Biochemist: The target is a TetR family transcriptional regulator from Paenibacillus.

Target sequence: MDRRVLKTRKAIMEAFVGLLDEKDFEQMTINDIADRANVNRGTIYLHYTDKYDLLDRCIETYLQQLVDSCMIDHYPTPMTAKDALLRTFLYLEEHASIYTTLLTKKGIPAFRSKLMTIMIQGVEEQMDACGVQGGMSKEITIQFLASAAVGLLEWWIMNAMPYSAEDMVDQLIALLELHLSLPALVVQG

Starting minibinder: GKLTKKEKYERFKAYHADDARRRVEAIRAASEPGDPDGLAAIRRVKAEYFLLQTMVSPYPRYGAD

The two are predicted to dock like this:
């Protein structure tokens, strides 16, 4: 992709994100975005169909960056799973403003919903690989773990990150250790 | 050629699966069966692995195809 196209898309996205913090998405216009990005309206339409397309692409971009944050193309091995998790939390600290907006701004429920869907799918895949503890509903356990993870991230970001990234990682690991230490229960019909 | 984003995610996930397995095996080799400290260390490795893989598991779809 041409480097100039990438710079223009980045400028438009940054303008859009800034406007999301300042006004309701429903009231935002393409002209608002064009003015903020210092481009003409036609330039925006070269890259995005409308403001809803721009919002969808914004949500997908920041979700993808969140997932990518634990992986570095130029930082291979050796890296522990804890170190990789820490990178995600450090990334959230660095980009707290945009993730706060995406998680809390009225009119943008899709970011939280997609994050929740990602966590549900991830927990399900790990439970399929590791097995389900006897006596516990797989479905309820998936919902519990996914909701706890998203809820803790949301709480941490919304409260201006009252614990360090390292503390959050340590606490999440400790909480899951407790879950893994529970004895298997006999499944009752 | 160069790895696609999907291939990079799969290698990342496979690396950490193998790393977790090796760490569990090392703890078992260094511990007596049933040792509470060994069991706790294994749970920690599994918790770390579970959290990481949960976060990356469903999301290599962008740019594929």
């Amino acid at each position: 992709m041409d480097r100039r196209v990438l710079k223009t898309r980045k400028a438009i996205m940054e303008a859009f994100v800034g406007l999301l913090d300042e006004k309701d998405f429903e009231q935002m216009t393409i002209n608002d975005i064009a003015d903020r990005a210092n481009v003409n309206r036609g330039t925006i339409y070269l890259h995005y169909t409308d403001k809803y397309d721009l919002l969808d692409r914004c949500i997908e971009t920041y979700l993808q960056q969140l997932v990518d944050s634990c992986m570095i193309d130029h930082y291979p091995t050796p890296m522990t799973a804890k170190d990789a998790l820490l990178r995600t939390f450090l990334y959230l600290e660095e980009h707290a403003s945009i993730y706060t907006t995406l998680l809390t701004k009225k009119g943008i429920p899709a970011f939280r919903s997609k994050l929740m869907t990602i966590m549900i799918q991830g927990v399900e895949e790990q439970m399929d690989a590791c097995g389900v503890q006897g006596g516990m509903s797989k479905e309820i356990t998936i919902q519990f773990l996914a909701s706890a993870a998203v809820g803790l991230l949301e709480w941490w970001i919304m409260n201006a990150m009252p614990y360090s990234a390292e503390d959050m990682v340590d606490q999440l690991i400790a909480l899951l250790e407790l879950h893994l230490s529970l004895p298997a229960l006999v499944v009752q019909g | 050629g160069k790895l696609t984003k999907k291939e990079k995610y799969e290698r990342f996930k496979a690396y950490h699966a193998d790393d977790a397995r090796r760490r569990v095996e090392a703890i078992r080799a260094a511990s007596e069966p049933g040792d509470p400290d060994g069991l706790a260390a294994i749970r920690r490795v599994k918790a770390e692995y579970f959290l990481l893989q949960t976060m990356v598991s469903p999301y290599p779809r962008y740019g594929a195809d």

Structural biologist: Every structure and every effect on binding here comes from computation, not from experiment.

Biochemist: Would you expect F50L to help this binder engage the target?

Structural biologist: No, predicted engagement is about the same. On the binder's second helix, F50 lies against the target's V123, Q126, M127, L145 and L176, while leucine instead touches L180. The lost contacts cost surprisingly little, perhaps because leucine is still hydrophobic. The starting design remains the running best.

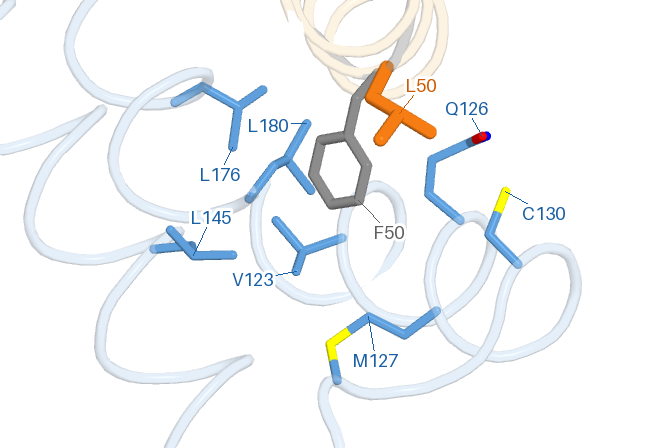
F50L near target V123, Q126, L145, L176 and L180, with the old side chain gray, the new one orange and target residues blue. Here and below, any dashes link polar atoms that lie close in one sampled model; the text counts only contacts that most of the models share.

Biochemist: Does T54I+P60L leave binding intact?

Structural biologist: Yes, and it is predicted to improve it. Binder T54, on the second helix, touches target G122 and V123. Isoleucine keeps those and adds M119 and Q126, plausibly because a nonpolar side chain suits this largely greasy patch. Neither residue at binder position 60 has a stable contact, though removing proline could ease the backbone. I can't divide the credit, but both changes enter the running best.

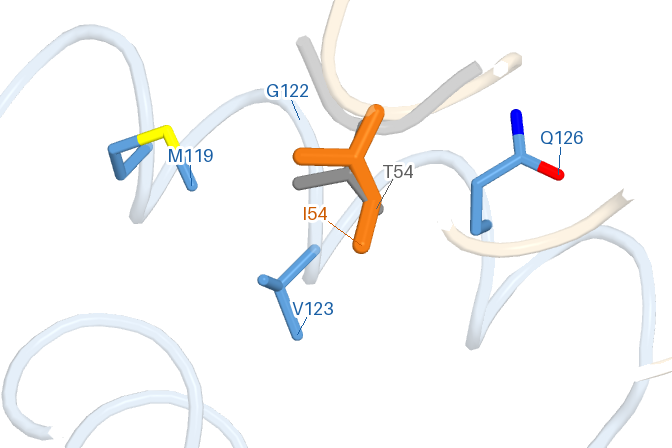
T54I with target M119, G122, V123 and Q126.

Biochemist: What is the predicted effect of E25A+K46E+Q53K?

Structural biologist: Improvement. Binder position 25, on the first helix, stays clear of the target. On the second, K46 only grazes target L180, whereas glutamate rests against V187, and position 53 touches target Q126 as either glutamine or lysine. These modest differences don't clearly explain the gain. All three changes are carried forward.

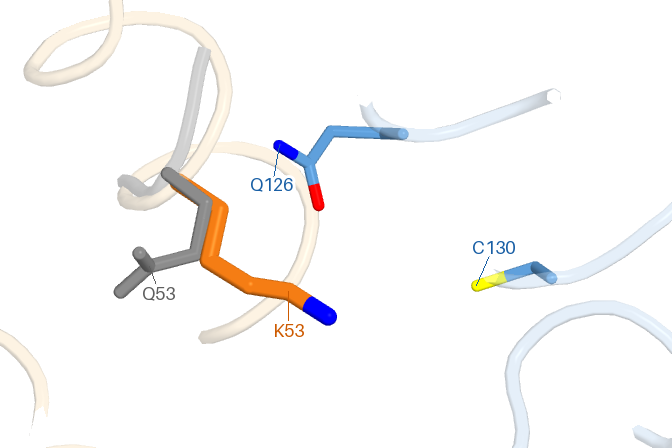
Q53K with target Q126 and C130.

Biochemist: Is K8Q+E46K+Y59W predicted to strengthen or weaken binding?

Structural biologist: To weaken it greatly. On the binder's first helix, K8 sits against target D73, and glutamine gives that up, merely brushing M71. Binder position 46 still touches target V187. Tryptophan at 59 keeps tyrosine's contacts with target V67 and M71 and adds a hydrogen bond to D68, so extra contacts guarantee nothing. Altered charges or the larger ring might be responsible. The running best stands.

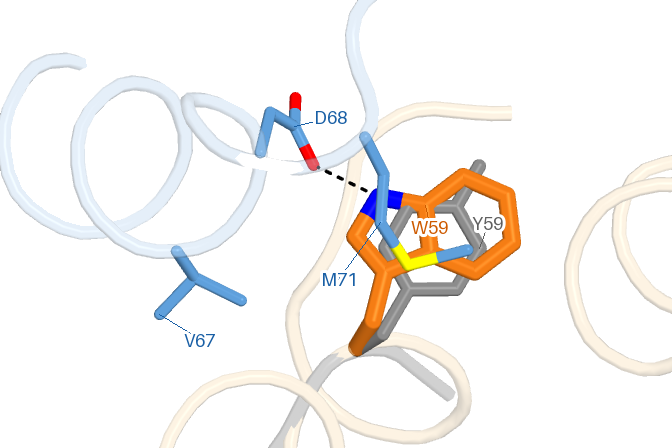
Y59W with target V67, D68 and M71.

Biochemist: Is the H16W+F50E+R61S mutant predicted to bind more strongly?

Structural biologist: No, it appears to bind more weakly. Tryptophan at binder position 16 extends histidine's contact with target T80 to M79, A81 and A84, and position 61 remains marginal near target Q121. But binder F50 lies among target Q126, C130, L176 and L180, while glutamate scarcely reaches L176. I suspect the charge suits those oily surroundings poorly, though it isn't tested alone. None of these is kept.

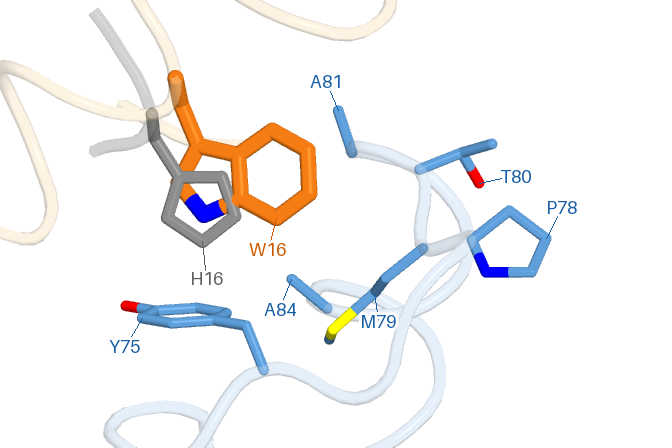
H16W with target M79, T80, A81 and A84.

Biochemist: Would you expect E48F+F50V+Y59R to help engagement?

Structural biologist: No, it should hinder it badly. The mutant has no reliable placement on the target, so I can only describe what is replaced: binder E48 against target K82 and I173, F50 in its hydrophobic patch, and Y59 against target V67 and M71. Removing an acid beside a lysine, shrinking one ring and exchanging another for a charge could each hurt. The running best is unchanged.

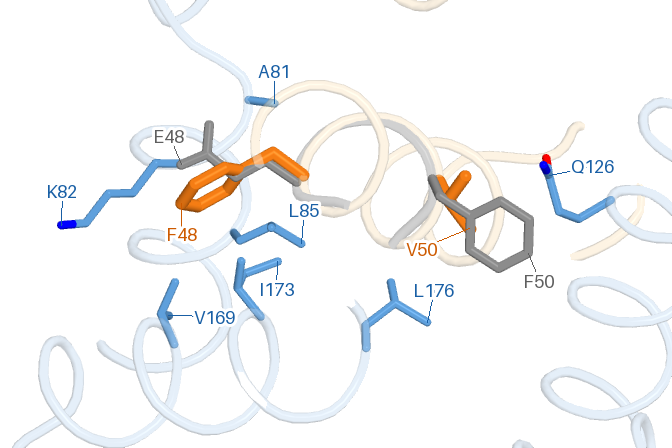
E48F and F50V with target K82, Q126, I173 and L176.

Biochemist: Does Y15Q+P58V+Y59P leave binding intact?

Structural biologist: No, it is predicted to impair it severely. Binder Y15, on the first helix, hydrogen-bonds to the backbone of target loop residues P78 and M79; glutamine retains only the contact with T77. Valine at binder position 58 touches target V67 and I118 as proline does, while proline at 59 loses M71 and may distort the helix. Any of these could contribute, and all are dropped.

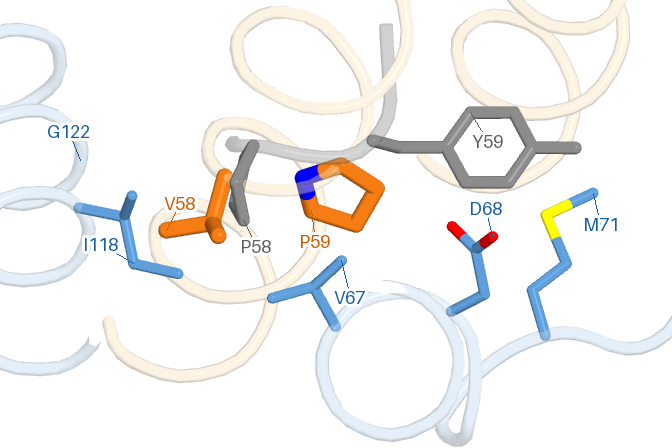
P58V and Y59P with target V67, M71 and I118.

Biochemist: How would you sum up the prediction for E46K+F50N+S57N?

Structural biologist: A steep decline. Lysine at binder position 46 loses the contact with target V187. Asparagine at 50 hydrogen-bonds to target Q126 but abandons C130, L176 and L180. At 57, asparagine turns serine's faint contacts into a hydrogen bond with target E125. The new polar bonds probably can't repay the lost hydrophobic burial, although E46K also features in an earlier large drop. We keep the running best.

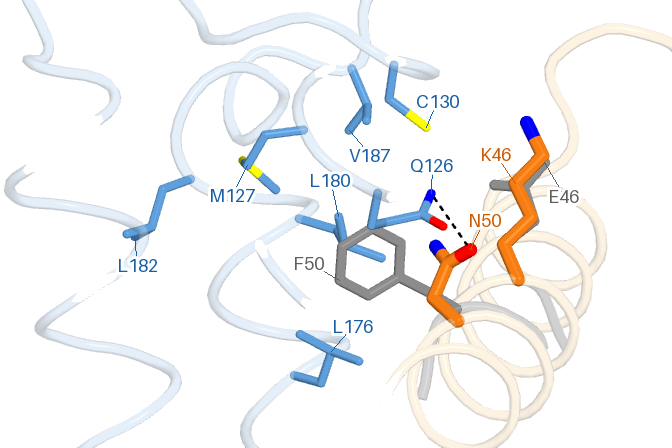
F50N and E46K with target Q126, C130, L176, L180 and V187.

Biochemist: Is Y59L predicted to strengthen or weaken binding?

Structural biologist: To strengthen it. Tyrosine lies against target V67 and M71, whereas leucine settles against L66 and M119 as the whole binder shifts. Binder K5 gains a hydrogen bond to target Q64 and a salt bridge to D68, while binder F12 and H16 lose contacts. My inference is that a compact hydrophobic side chain permits a better seating. This change stands alone, so it earns the credit and joins the running best.

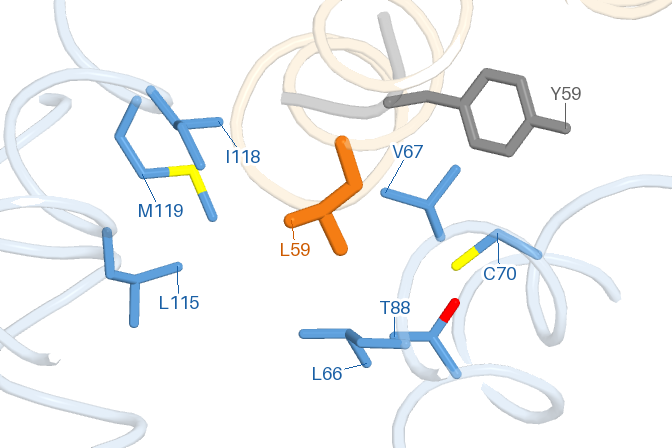
Y59L with target L66, V67 and M119, the old binder overlaid on the new pose.

Biochemist: Is D19E predicted to bind more strongly?

Structural biologist: No, it appears comparable. Aspartate on the binder's first helix skims target M79, T80 and A81, and the longer glutamate rests on T80. Keeping the charge at what looks like the interface's edge seems to matter little, so D19 stays.

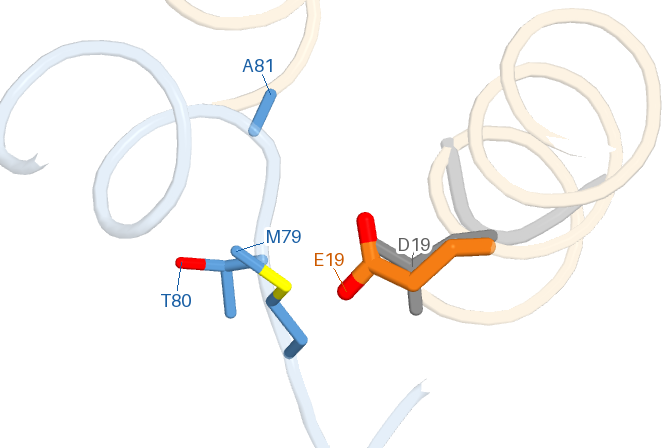
D19E with target M79, T80 and A81.

Biochemist: Would you expect L59E to help engagement?

Structural biologist: No, it should hinder it greatly. Leucine's contacts with target L66 and M119 vanish, and glutamate finds no steady partner. The binder shifts, and its K5 loses the hydrogen bond to target Q64. Burying a carboxylate among nonpolar side chains is costly, which probably explains the loss. L59 stays.

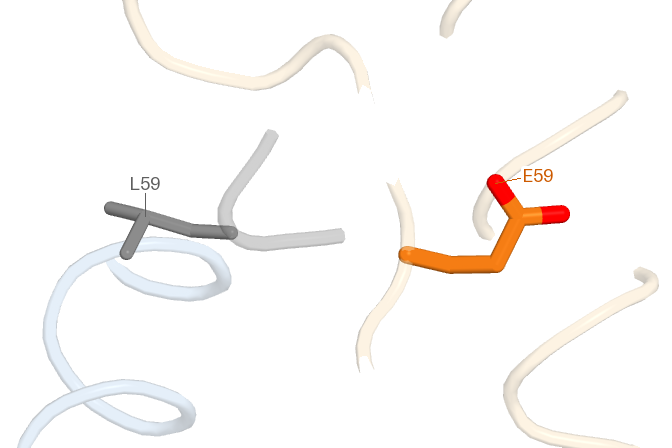
L59E, with the old binder overlaid on the new pose and no target residue near enough to draw.

Biochemist: Does Y15M+A20G+R21N leave binding intact?

Structural biologist: No, it is predicted to impair it. Binder Y15 lies against target Y75 and M79 and hydrogen-bonds to the M79 backbone; methionine cannot donate that bond and touches I72 instead. The new residues at binder positions 20 and 21 only graze the target's tail near V187, but glycine may loosen the first helix. The causes can't be separated, and the running best holds.

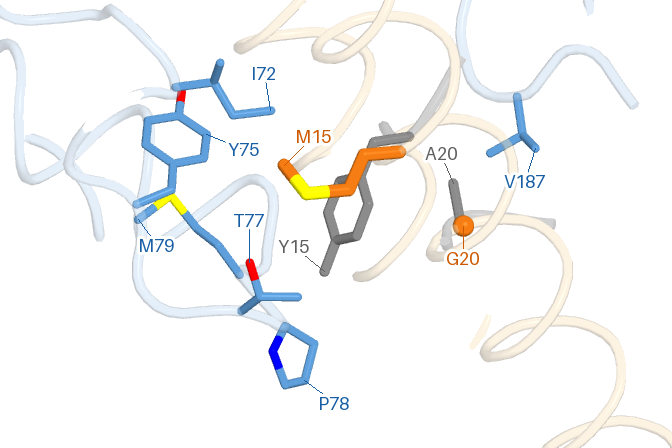
Y15M and A20G with target I72, Y75, M79 and V187.

Biochemist: What is the predicted effect of R43V?

Structural biologist: Negligible. Arginine on the binder's second helix is only loosely in touch with target E177 and L180, and valine sits against E177, so the positive charge seems dispensable. Binder Y15 also trades its backbone hydrogen bond from target M79 to T77 without evident net cost. R43 is retained.

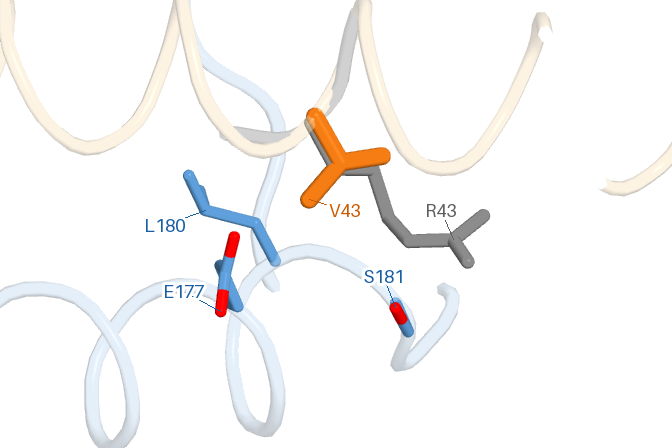
R43V with target E177, L180 and S181.

Biochemist: Is R11Y+L52A predicted to strengthen or weaken binding?

Structural biologist: To weaken it. Binder R11 has no lasting contact, and tyrosine there gains target Y75. Binder L52 covers target A81 and A84, but alanine reaches only A81, and binder Y15 loses its hold on target M79. The smaller side chain may leave a gap, though neither change is isolated. Neither is adopted.

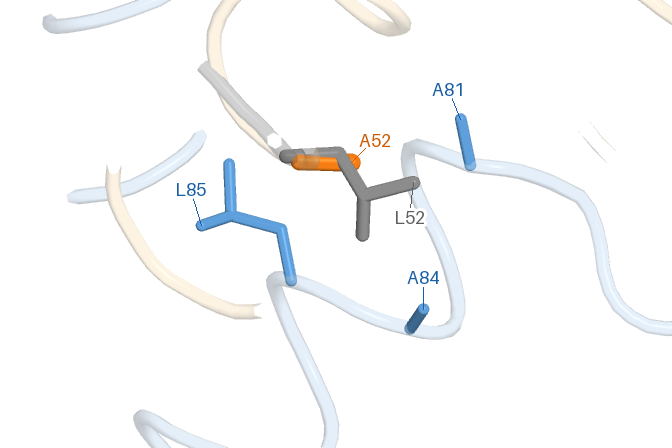
L52A with target A81, A84 and L85.

Biochemist: Is E46P+A47S+A64G predicted to bind more strongly?

Structural biologist: No, it appears to bind far more weakly, and no trustworthy pose emerges. In the running best, binder E46 touches target V186, A47 nestles against target L176 and E177, and A64 just brushes target M71. Proline could disrupt the second helix and serine adds polarity at a close contact, but those are guesses. The running best stands.

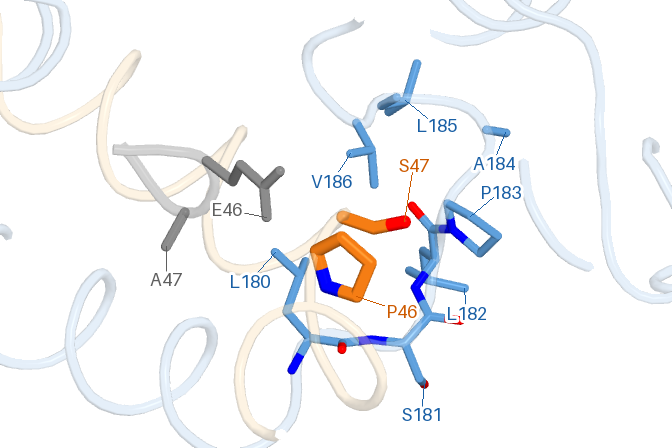
A47S and E46P near target L180, L182, L185 and V186, the mutant overlaid on the earlier pose.

Biochemist: Which design is best overall?

Structural biologist: The one carrying E25A+K46E+Q53K+T54I+Y59L+P60L. It is predicted to bind far better than the start, with a confidently modelled interface.

Final sequence: GKLTKKEKYERFKAYHADDARRRVAAIRAASEPGDPDGLAAIRRVEAEYFLLKIMVSPLLRYGAD

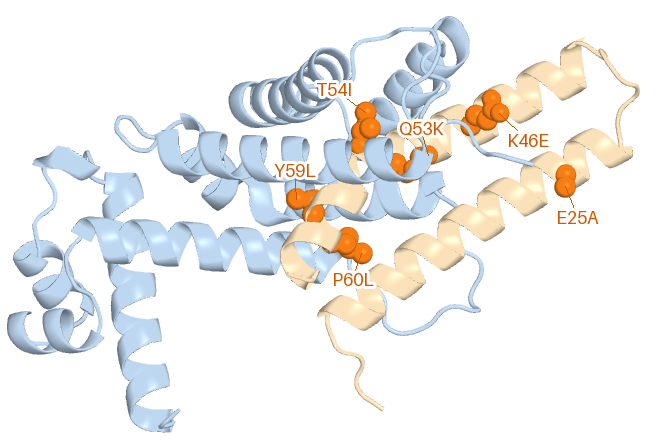
The whole final complex, with the target pale blue, the binder pale orange and side chains differing from the start as orange spheres.

Biochemist: What does this target want from a binder?

Structural biologist: The predictions favor a hydrophobic face along the binder's second helix. The clearest case is leucine at 59, against target L66 and M119, which beats tyrosine and far outperforms glutamate. Binder F50 meets target L145, L176 and L180, with leucine comparable in the starting design. Binder L52 covers target A81 and A84, I54 meets V123 and L145, and L60 now reaches C70 and M71. Binder L51, against target L85 and I173, and M55, against F89 and L153, also look central but are never varied.

Around that core, the model pairs opposite charges: binder K5 with target D68, K8 with D73, K13 and R61 with E125, and R44 with E177. Binder Y15 holds the target loop at M79, while positions 19 and 43 tolerate the changes tried.

The predictions argue against an acid at 59. More tentatively, since these come in combinations, they disfavor polar or small residues at 50, alanine at 52, replacing Y15, restoring lysine at 46 and adding prolines to the second helix.